# Replacements in an antibody Fv against TrkA

The target is the potassium transporter TrkA from Micromonosporaceae, possibly a single domain of it: MVGVAYAFSTAARQRLGVVQHRDGRRDLVIYDPQEPDSALHTAALTESEARTVAELLGAPVLVDRSVPR

The starting Fv, numbered sequentially along each chain: VH: EVQLVESGGGLMRPGGSLKLSCAASGFTFSDYRMSWVRQTPEKRLEWVAYISAIRNNTYYADTEKGRFTISRDNAKNTLYLQLSSLKIEDTAMYYCVREFSFLSVIEYWGQGTSVTVSS VL: DIKMTQSPSSMYASLGERVTFTCKASQDVKNSVSWFQQRPGKSPKTLIYRSDYLADGVPSRFSGSGSGQDYSLTISSLEYEDMGVYFCLQNYKKPYTFGGGTKLELK

Backbone model:
Amino acid sequence: MVGVAYAFSTAARQRLGVVQHRDGRRDLVIYDPQEPDSALHTAALTESEARTVAELLGAPVLVDRSVPR
Amino acid sequence: EVQLVESGGGLMRPGGSLKLSCAASGFTFSDYRMSWVRQTPEKRLEWVAYISAIRNNTYYADTEKGRFTISRDNAKNTLYLQLSSLKIEDTAMYYCVREFSFLSVIEYWGQGTSVTVSS
Amino acid sequence: DIKMTQSPSSMYASLGERVTFTCKASQDVKNSVSWFQQRPGKSPKTLIYRSDYLADGVPSRFSGSGSGQDYSLTISSLEYEDMGVYFCLQNYKKPYTFGGGTKLELK
Repeated sequence: MVGVAYAFSTAARQRLGVVQHRDGRRDLVIYDPQEPDSALHTAALTESEARTVAELLGAPVLVDRSVPR
Repeated sequence: EVQLVESGGGLMRPGGSLKLSCAASGFTFSDYRMSWVRQTPEKRLEWVAYISAIRNNTYYADTEKGRFTISRDNAKNTLYLQLSSLKIEDTAMYYCVREFSFLSVIEYWGQGTSVTVSS
Repeated sequence: DIKMTQSPSSMYASLGERVTFTCKASQDVKNSVSWFQQRPGKSPKTLIYRSDYLADGVPSRFSGSGSGQDYSLTISSLEYEDMGVYFCLQNYKKPYTFGGGTKLELK
């Protein structure tokens, strides 16, 4: 199993995806509009670079919340 | 657990037809792009075809010259490969594979079903 | 079609050795390279995808590297169960194409 992935379509009808690999790296994917399960472009990001992209897009920095029980 | 079980292989004469099946379990079949890969007696691996999860688009390697048809039945969790006008060079072990849909990489391989074409 | 070239077709190594397999693409394949292991009498098994990501359940002694046209798979310390044939695949452009394989044999 590769990891956890999320995809959605923008208002401009572009399917975008984020693949989180088990080692913490991310791929940002732009899918082919004619074959939406085929990657057209992929940008490989380290975990740190993915955080930087999130900040540039205006999202809060995601923090790992350890919740002891 | 992910399982892919091929069937329908056999011994055929040139010019014959055969339909291979791959029974899938352990995952939501309709969400995944599926492919066939074959291995020749010389142990070379050849990608044959895929069928997408979205819109059921198909793509074939040119080596088949339109003799093969990939299809799927999502209600039966089954992938198919129709082989027509069989040639001796179609002799191979045929593997069903599941791709990770978000990156188009092969994740899981089936056990294979053997097709032998001889006169 | 993109040609994937693996050489040599066979190699010999001793237990505990570091072993490196190479695969050369006929053009830049943008890290879209996977590696597979086929043990004798078995189906292929995915080891590496996207050049250097380790597939789930694969021992950490396996690693991948490369970019552009040149890709490698390394076993850091060879174990007996690592005997078999190793294949690369490019999935950058259709039709997807495999290398011819390299058989790993025990010295």

All structures and effects described here are predictions from a model, and none has been checked by experiment.

## Round 1: heavy Arg50 and Gln105, light Ile53

Q: What happens with arginine in place of heavy Tyr50, glutamine in place of heavy Val105 and isoleucine in place of light Tyr53?

A: The set is predicted to diminish binding, and no reliable pose emerges. In the parent sequence, heavy Tyr50 hydrogen-bonds to target Glu35, Val105 grazes target Val2, and light Tyr53 rests against target His21 and Arg25. Losing either tyrosine could be responsible.

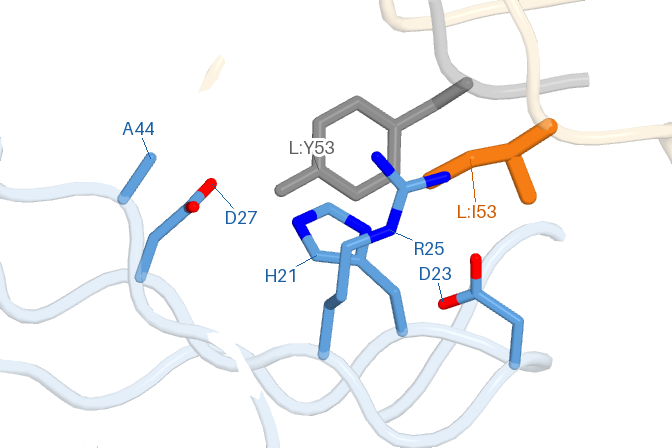
Isoleucine in place of light Tyr53 near target His21 and Arg25, with the old side chain gray, the new one orange and target residues blue. In every panel, a dashed line is a polar contact in that particular model; the text goes by what most predictions agree on, which may be fewer bonds.

## Round 2: heavy Val59, Asp100 and Val103

Q: What about valine in place of heavy Tyr59, aspartate in place of heavy Phe100 and valine in place of heavy Leu103?

A: Together they are predicted to boost binding, and become the parent sequence. In CDR-H3, Val103 keeps leucine's contact with target Val19 and adds Val2. Asp100 gives up the ring's packing against those valines and only brushes target Met1 and Val2, while Val59 newly grazes target Glu35. Val103 may compensate for the lost ring, but its effect is not isolated.

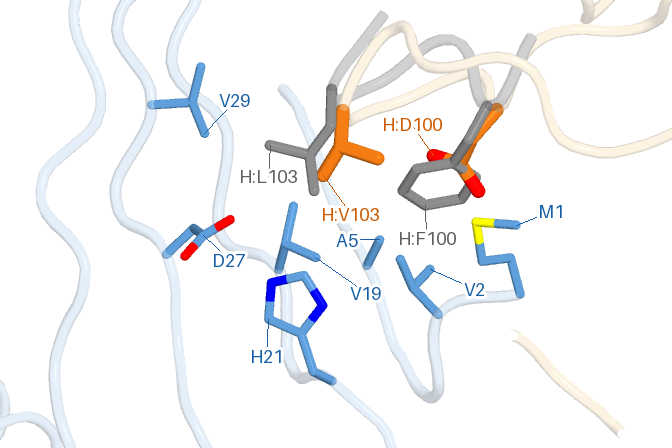
Heavy Val103 and Asp100 replacing leucine and phenylalanine near target Val2 and Val19.

## Round 3: heavy Glu102

Q: How does glutamate in place of heavy Phe102 fare?

A: It is predicted to diminish binding sharply, leaving no dependable pose. Phe102 lies against target Ala5, Tyr6, Ala7 and Val19, and its backbone hydrogen-bonds to Tyr31. Glutamate removes that ring and adds a negative charge near heavy Glu99 and Asp100, which may overload the loop with acid.

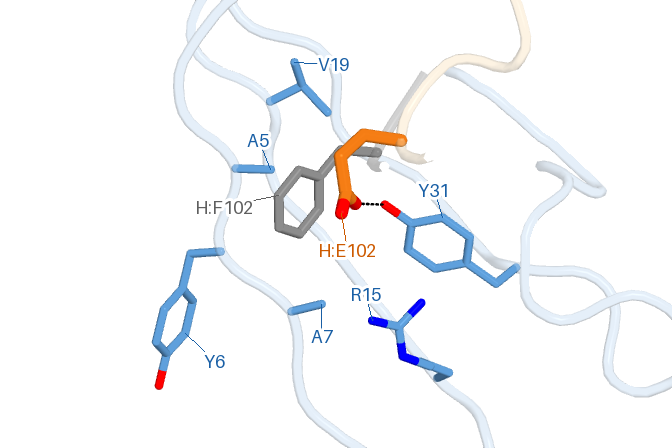
Glutamate in place of heavy Phe102 near target Ala5, Ala7 and Tyr31.

## Round 4: heavy Ser99, Phe100 and Pro102

Q: What follows from serine in place of heavy Glu99, phenylalanine in place of heavy Asp100 and proline in place of heavy Phe102?

A: This combination is predicted to boost binding and is carried forward. Where aspartate hardly touched, Phe100 covers target Val2 through Ala5 and Val19, a nonpolar patch suited to a ring. Pro102 leaves Ala5 through Ala7, keeps contact with Val19 and Tyr31, and reaches Val29, Ser38 and Ala39. Position 99 makes no steady contact either way. Heavy Arg33 also gains a salt bridge to target Asp37, so the benefit may be shared.

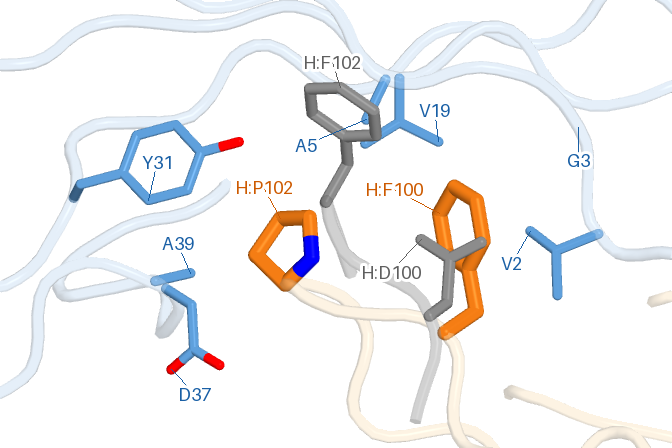
Heavy Phe100 and Pro102 replacing aspartate and phenylalanine near target Val2, Val19 and Tyr31.

## Round 5: heavy Ser50 and Met102, light Gln49

Q: Now take serine in place of heavy Tyr50, methionine in place of heavy Pro102 and glutamine in place of light Tyr49. What results?

A: Binding is predicted to diminish greatly, and the model finds no convincing pose. Light Tyr49, a framework residue, touches target Val2 and hydrogen-bonds to His21, while heavy Tyr50 holds target Glu35. Removing both rings along with the rigid proline probably disturbs several anchors at once.

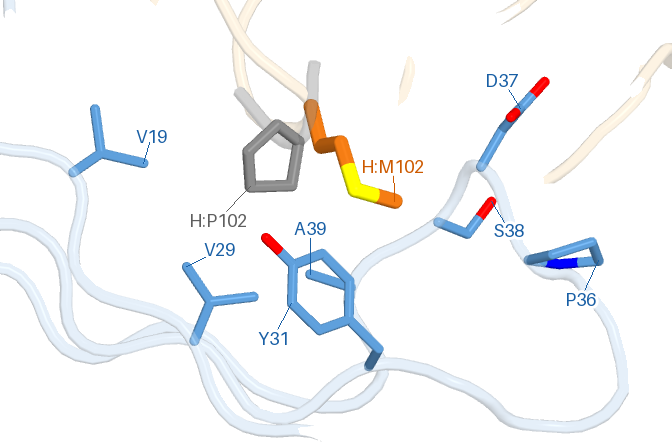
Methionine in place of heavy Pro102 near target Val19, Val29 and Tyr31.

## Round 6: heavy Val54 and Gly101, light Trp53

Q: What comes of valine in place of heavy Ile54, glycine in place of heavy Ser101 and tryptophan in place of light Tyr53?

A: These replacements are predicted to diminish binding. Val54 still meets target Pro36 and Asp37, and Trp53 still meets target His21 and Arg25. Gly101, however, loses serine's hydrogen bond to the target Asp37 backbone, and heavy Pro102 slips off target Val29 and Ser38. A looser CDR-H3 is a plausible cause.

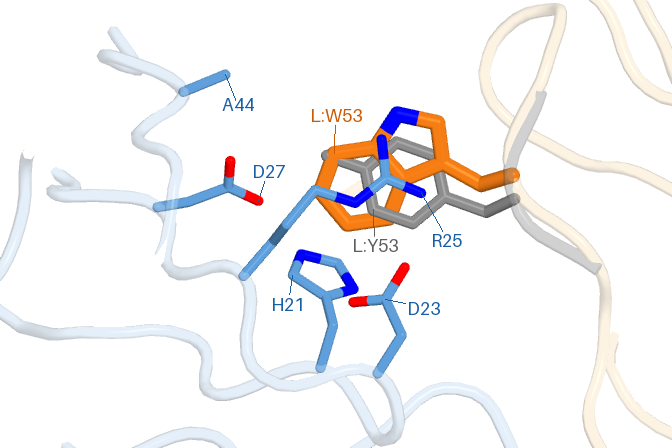
Tryptophan in place of light Tyr53 near target His21 and Arg25.

## Round 7: heavy Pro100, light Ser50 and Trp53

Q: How about proline in place of heavy Phe100, serine in place of light Arg50 and tryptophan in place of light Tyr53?

A: The trio is predicted to diminish binding steeply, with no trustworthy pose. Proline is too small to cover Phe100's nonpolar patch, and serine cannot reproduce Arg50's salt bridge to target Asp27. Either loss may matter, as may the larger ring beside target His21.

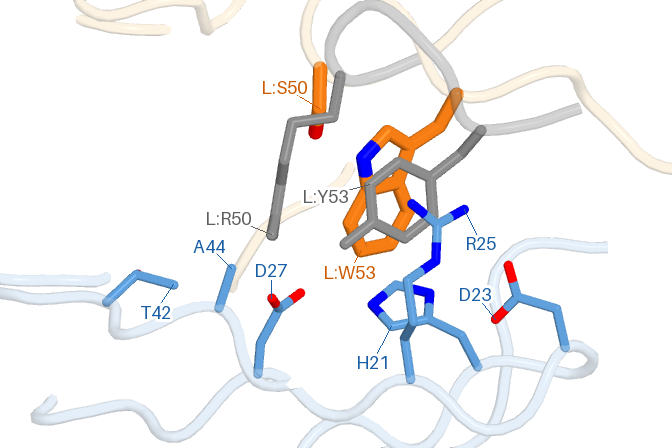
Light Trp53 and Ser50 replacing tyrosine and arginine near target His21, Arg25 and Asp27.

## Round 8: heavy Lys50, Arg52 and Arg100

Q: What if the heavy chain carries lysine in place of Tyr50, arginine in place of Ser52 and arginine in place of Phe100?

A: That is predicted to diminish binding severely, and the pose becomes uncertain. Tyr50 contacts target Glu35 and Ser52 skims target Asp37, so positive charges might seem a natural match. Long side chains may not fit there, however, and Arg100 brings charge to a nonpolar patch.

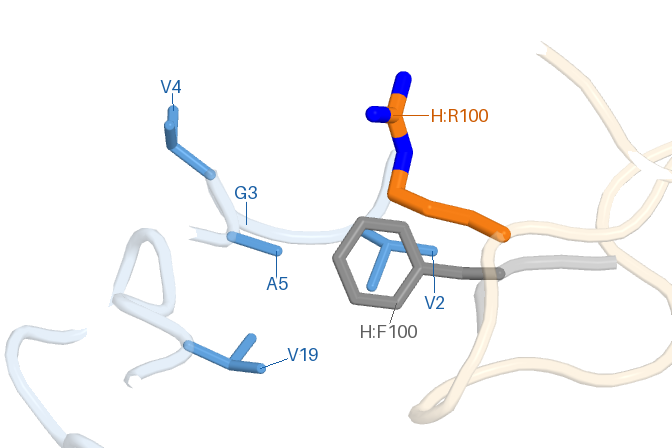
Arginine in place of heavy Phe100 near target Val2, Ala5 and Val19.

## Round 9: heavy His50, Thr52 and Arg105

Q: What do histidine in place of heavy Tyr50, threonine in place of heavy Ser52 and arginine in place of heavy Val105 do?

A: They are predicted to diminish binding substantially. His50 keeps the hydrogen bond to target Glu35 but not tyrosine's packing, Thr52 settles against target Glu35 and Asp37, and Arg105 touches target Val2 as valine did. Heavy Ile54 loses target Asp37, and heavy Glu107 loses its hydrogen bond to the Val2 backbone. These modest shifts only partly explain the drop.

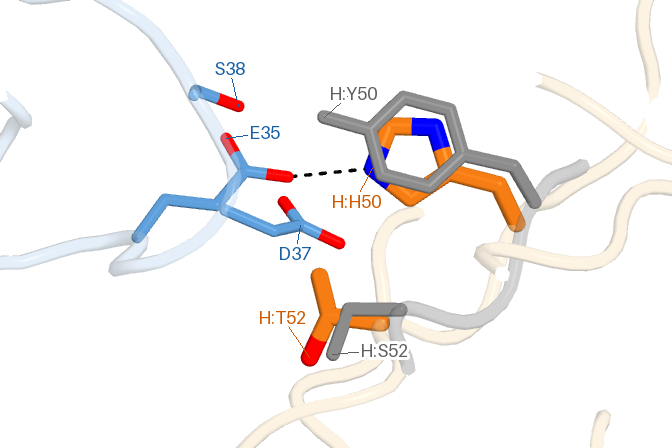
Heavy His50 and Thr52 replacing tyrosine and serine near target Glu35 and Asp37.

## Round 10: heavy Phe102, Leu103 and Asp107

Q: Consider phenylalanine in place of heavy Pro102, leucine in place of heavy Val103 and aspartate in place of heavy Glu107. What is the effect?

A: Here binding is predicted to diminish markedly. Phe102 returns to target Ala5 and Ala7, keeping Tyr31 but leaving proline's other partners, and Leu103 adds target Asp27 to Val19. Asp107 scarcely reaches target Met1, whereas glutamate lay against Met1 and Val2 and hydrogen-bonded to the Val2 backbone. The shorter acid may be one cause.

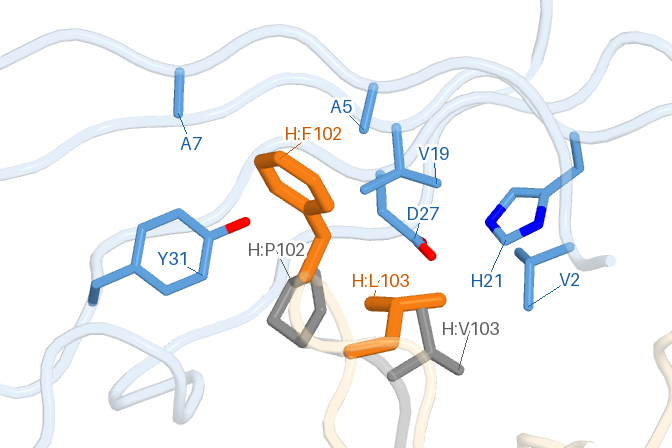
Heavy Phe102 and Leu103 replacing proline and valine near target Ala5, Val19 and Tyr31.

## Round 11: heavy Lys33 and Asn50, light Phe53

Q: What happens given lysine in place of heavy Arg33, asparagine in place of heavy Tyr50 and phenylalanine in place of light Tyr53?

A: The changes are predicted to diminish binding considerably. Lys33 keeps arginine's bonds to target Asp37 and Ser38 but loses the salt bridge to Glu35, which Asn50 only skims. Phe53 retains tyrosine's partners and adds target Asp23. A weaker hold on Glu35 is the likeliest explanation, although heavy Val59 now leans against it.

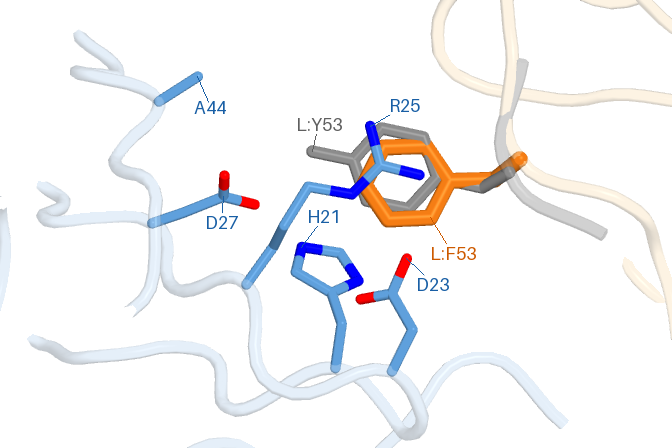
Phenylalanine in place of light Tyr53 near target His21, Asp23 and Arg25.

## Round 12: light Glu52

Q: What does glutamate in place of light Asp52 do?

A: It is predicted to leave binding essentially unchanged, so the parent sequence stays. Both acids form a salt bridge from CDR-L2 to target Arg25, whose flexible side chain can presumably accommodate either length.

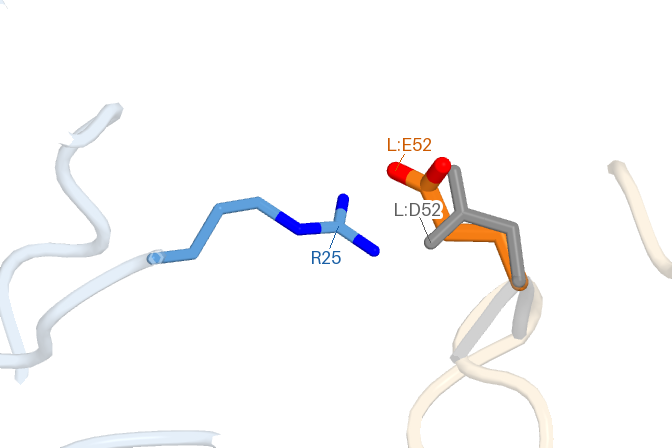
Glutamate in place of light Asp52 beside target Arg25.

## Round 13: heavy Met57 and Ser100, light Ile49

Q: How do methionine in place of heavy Asn57, serine in place of heavy Phe100 and isoleucine in place of light Tyr49 fare?

A: They are predicted to diminish binding heavily, and no credible pose remains. Asn57 only brushes target Gln34 through Pro36. Phe100 and Tyr49 both lie against target Val2, and isoleucine cannot hydrogen-bond to His21, so losing the rings probably matters more.

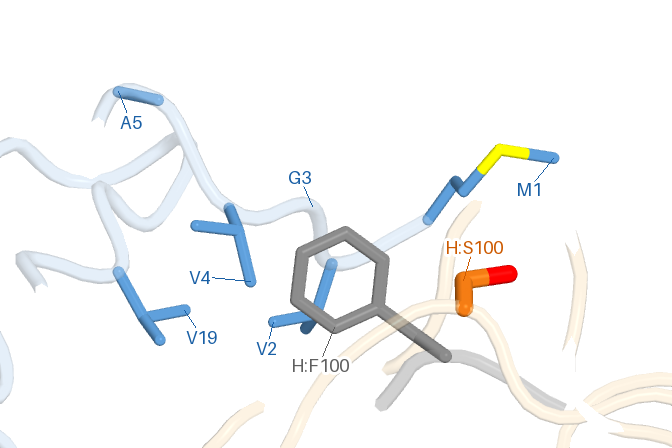
Serine in place of heavy Phe100 near target Val2, Ala5 and Val19.

## Round 14: heavy Ala102, light Gln50 and Pro52

Q: What about alanine in place of heavy Pro102, glutamine in place of light Arg50 and proline in place of light Asp52?

A: This set is predicted to diminish binding drastically, and the model cannot settle on a pose. The neutral light-chain residues cannot form the salt bridges to target Asp27 and Arg25, and alanine offers less surface to target Val19 and Tyr31. The contributions cannot be separated.

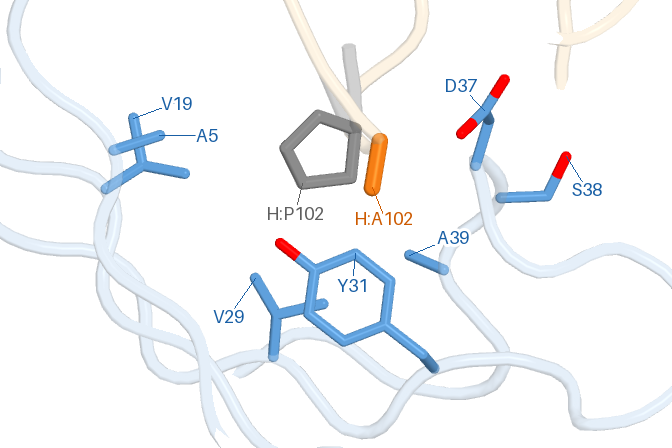
Alanine in place of heavy Pro102 near target Val19, Val29 and Tyr31.

## Round 15: heavy Glu102

Q: What results from glutamate in place of heavy Pro102?

A: This replacement is predicted to boost binding and enters the parent sequence. Glu102 gives up target Val29, Ser38 and Ala39 but stays against Val19 and Tyr31, adding a hydrogen bond to Tyr31. Heavy Arg55 gains a hydrogen bond to the target Pro33 backbone, while heavy Arg33 loses its salt bridge to Asp37.

In round 3, glutamate here displaced phenylalanine and followed Glu99 and Asp100. With Ser99 and Phe100, the loop is less acidic and has another nonpolar anchor, which may explain the opposite outcome.

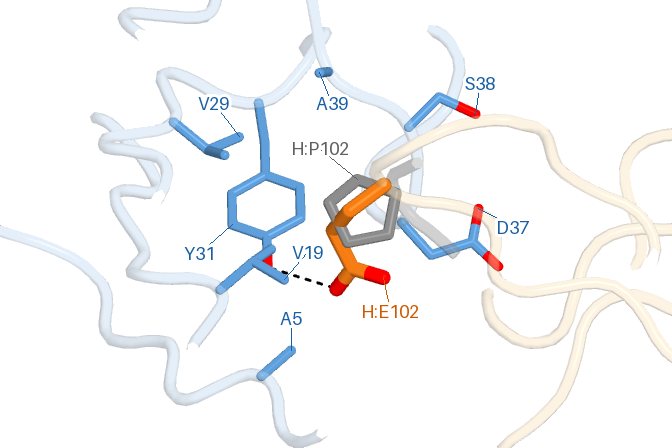
Glutamate in place of heavy Pro102 near target Val19 and Tyr31.

## Round 16: heavy Gly56, light Ala51 and Arg96

Q: What follows from glycine in place of heavy Asn56, alanine in place of light Ser51 and arginine in place of light Tyr96?

A: Binding is predicted to diminish. None of these positions steadily touches the target before or after, so the contacts offer no explanation. Loop shape or chain pairing could be involved.

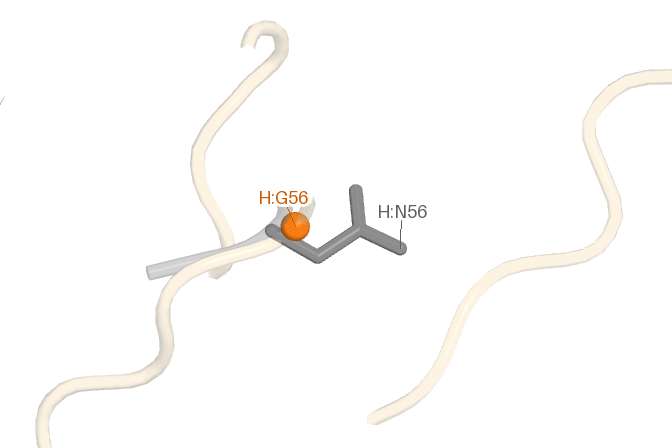
Glycine in place of heavy Asn56, with no target residue near enough to draw.

## Round 17: heavy Gly55 and Asn104, light Tyr30

Q: What comes of glycine in place of heavy Arg55, asparagine in place of heavy Ser104 and tyrosine in place of light Lys30?

A: These are predicted to diminish binding. Gly55 loses arginine's hydrogen bond to target Pro33 and its contact with Pro36, and heavy Ile54 lets go of target Pro36 and Asp37. The other two positions make no lasting contact either way, which points to a loosened CDR-H2.

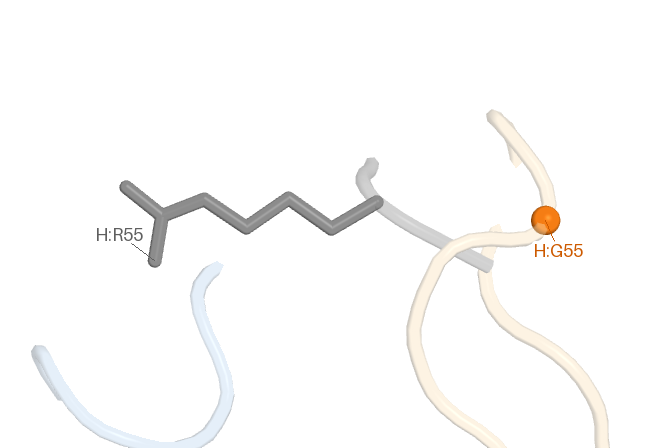
Glycine in place of heavy Arg55, with the old binder laid onto the new pose and no target residue near enough to draw.

## Heavy Val59, Ser99, Glu102 and Val103 together

The best design comes from round 15 and differs from the start at these four positions, with heavy Phe100 restored. It is predicted to bind far better than the starting Fv, and its modelled interface is moderately confident.

Its sequence: VH: EVQLVESGGGLMRPGGSLKLSCAASGFTFSDYRMSWVRQTPEKRLEWVAYISAIRNNTVYADTEKGRFTISRDNAKNTLYLQLSSLKIEDTAMYYCVRSFSEVSVIEYWGQGTSVTVSS VL: DIKMTQSPSSMYASLGERVTFTCKASQDVKNSVSWFQQRPGKSPKTLIYRSDYLADGVPSRFSGSGSGQDYSLTISSLEYEDMGVYFCLQNYKKPYTFGGGTKLELK

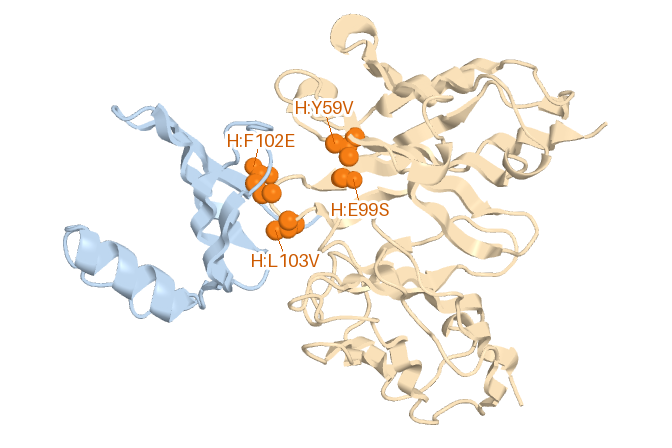
The whole final complex, with the target pale blue, the binder pale orange and side chains that differ from the start as orange spheres.

## What TrkA wants from a binder

Along the target's N-terminus and strands, the predictions favor an aromatic ring at heavy 100 over Val2 through Ala5 and Val19, and a glutamate at heavy 107 that reaches the Val2 backbone. They also favor heavy Glu102 against Tyr31 when it follows Ser99 and Phe100.

For the target loop from Pro33 to Ser38, they favor heavy Arg33 and Tyr50 at Glu35, nonpolar Ile54 against Pro36 and Asp37, and hydrogen bonds from Arg55 and Ser101 to the backbone. On the light chain, they favor Tyr49 and Tyr53 around target His21, Arg50 opposite Asp27, and either acid at 52 opposite Arg25. Light Asp56 and Lys94, never varied, add salt bridges to target Arg22 and Glu35.

The predictions disfavor crowding acids into CDR-H3, replacing the interface tyrosines, neutralizing the CDR-L2 salt bridges and putting glycine at contacting loop positions. Most of these warnings come from combined replacements, so the cost of each alone remains uncertain.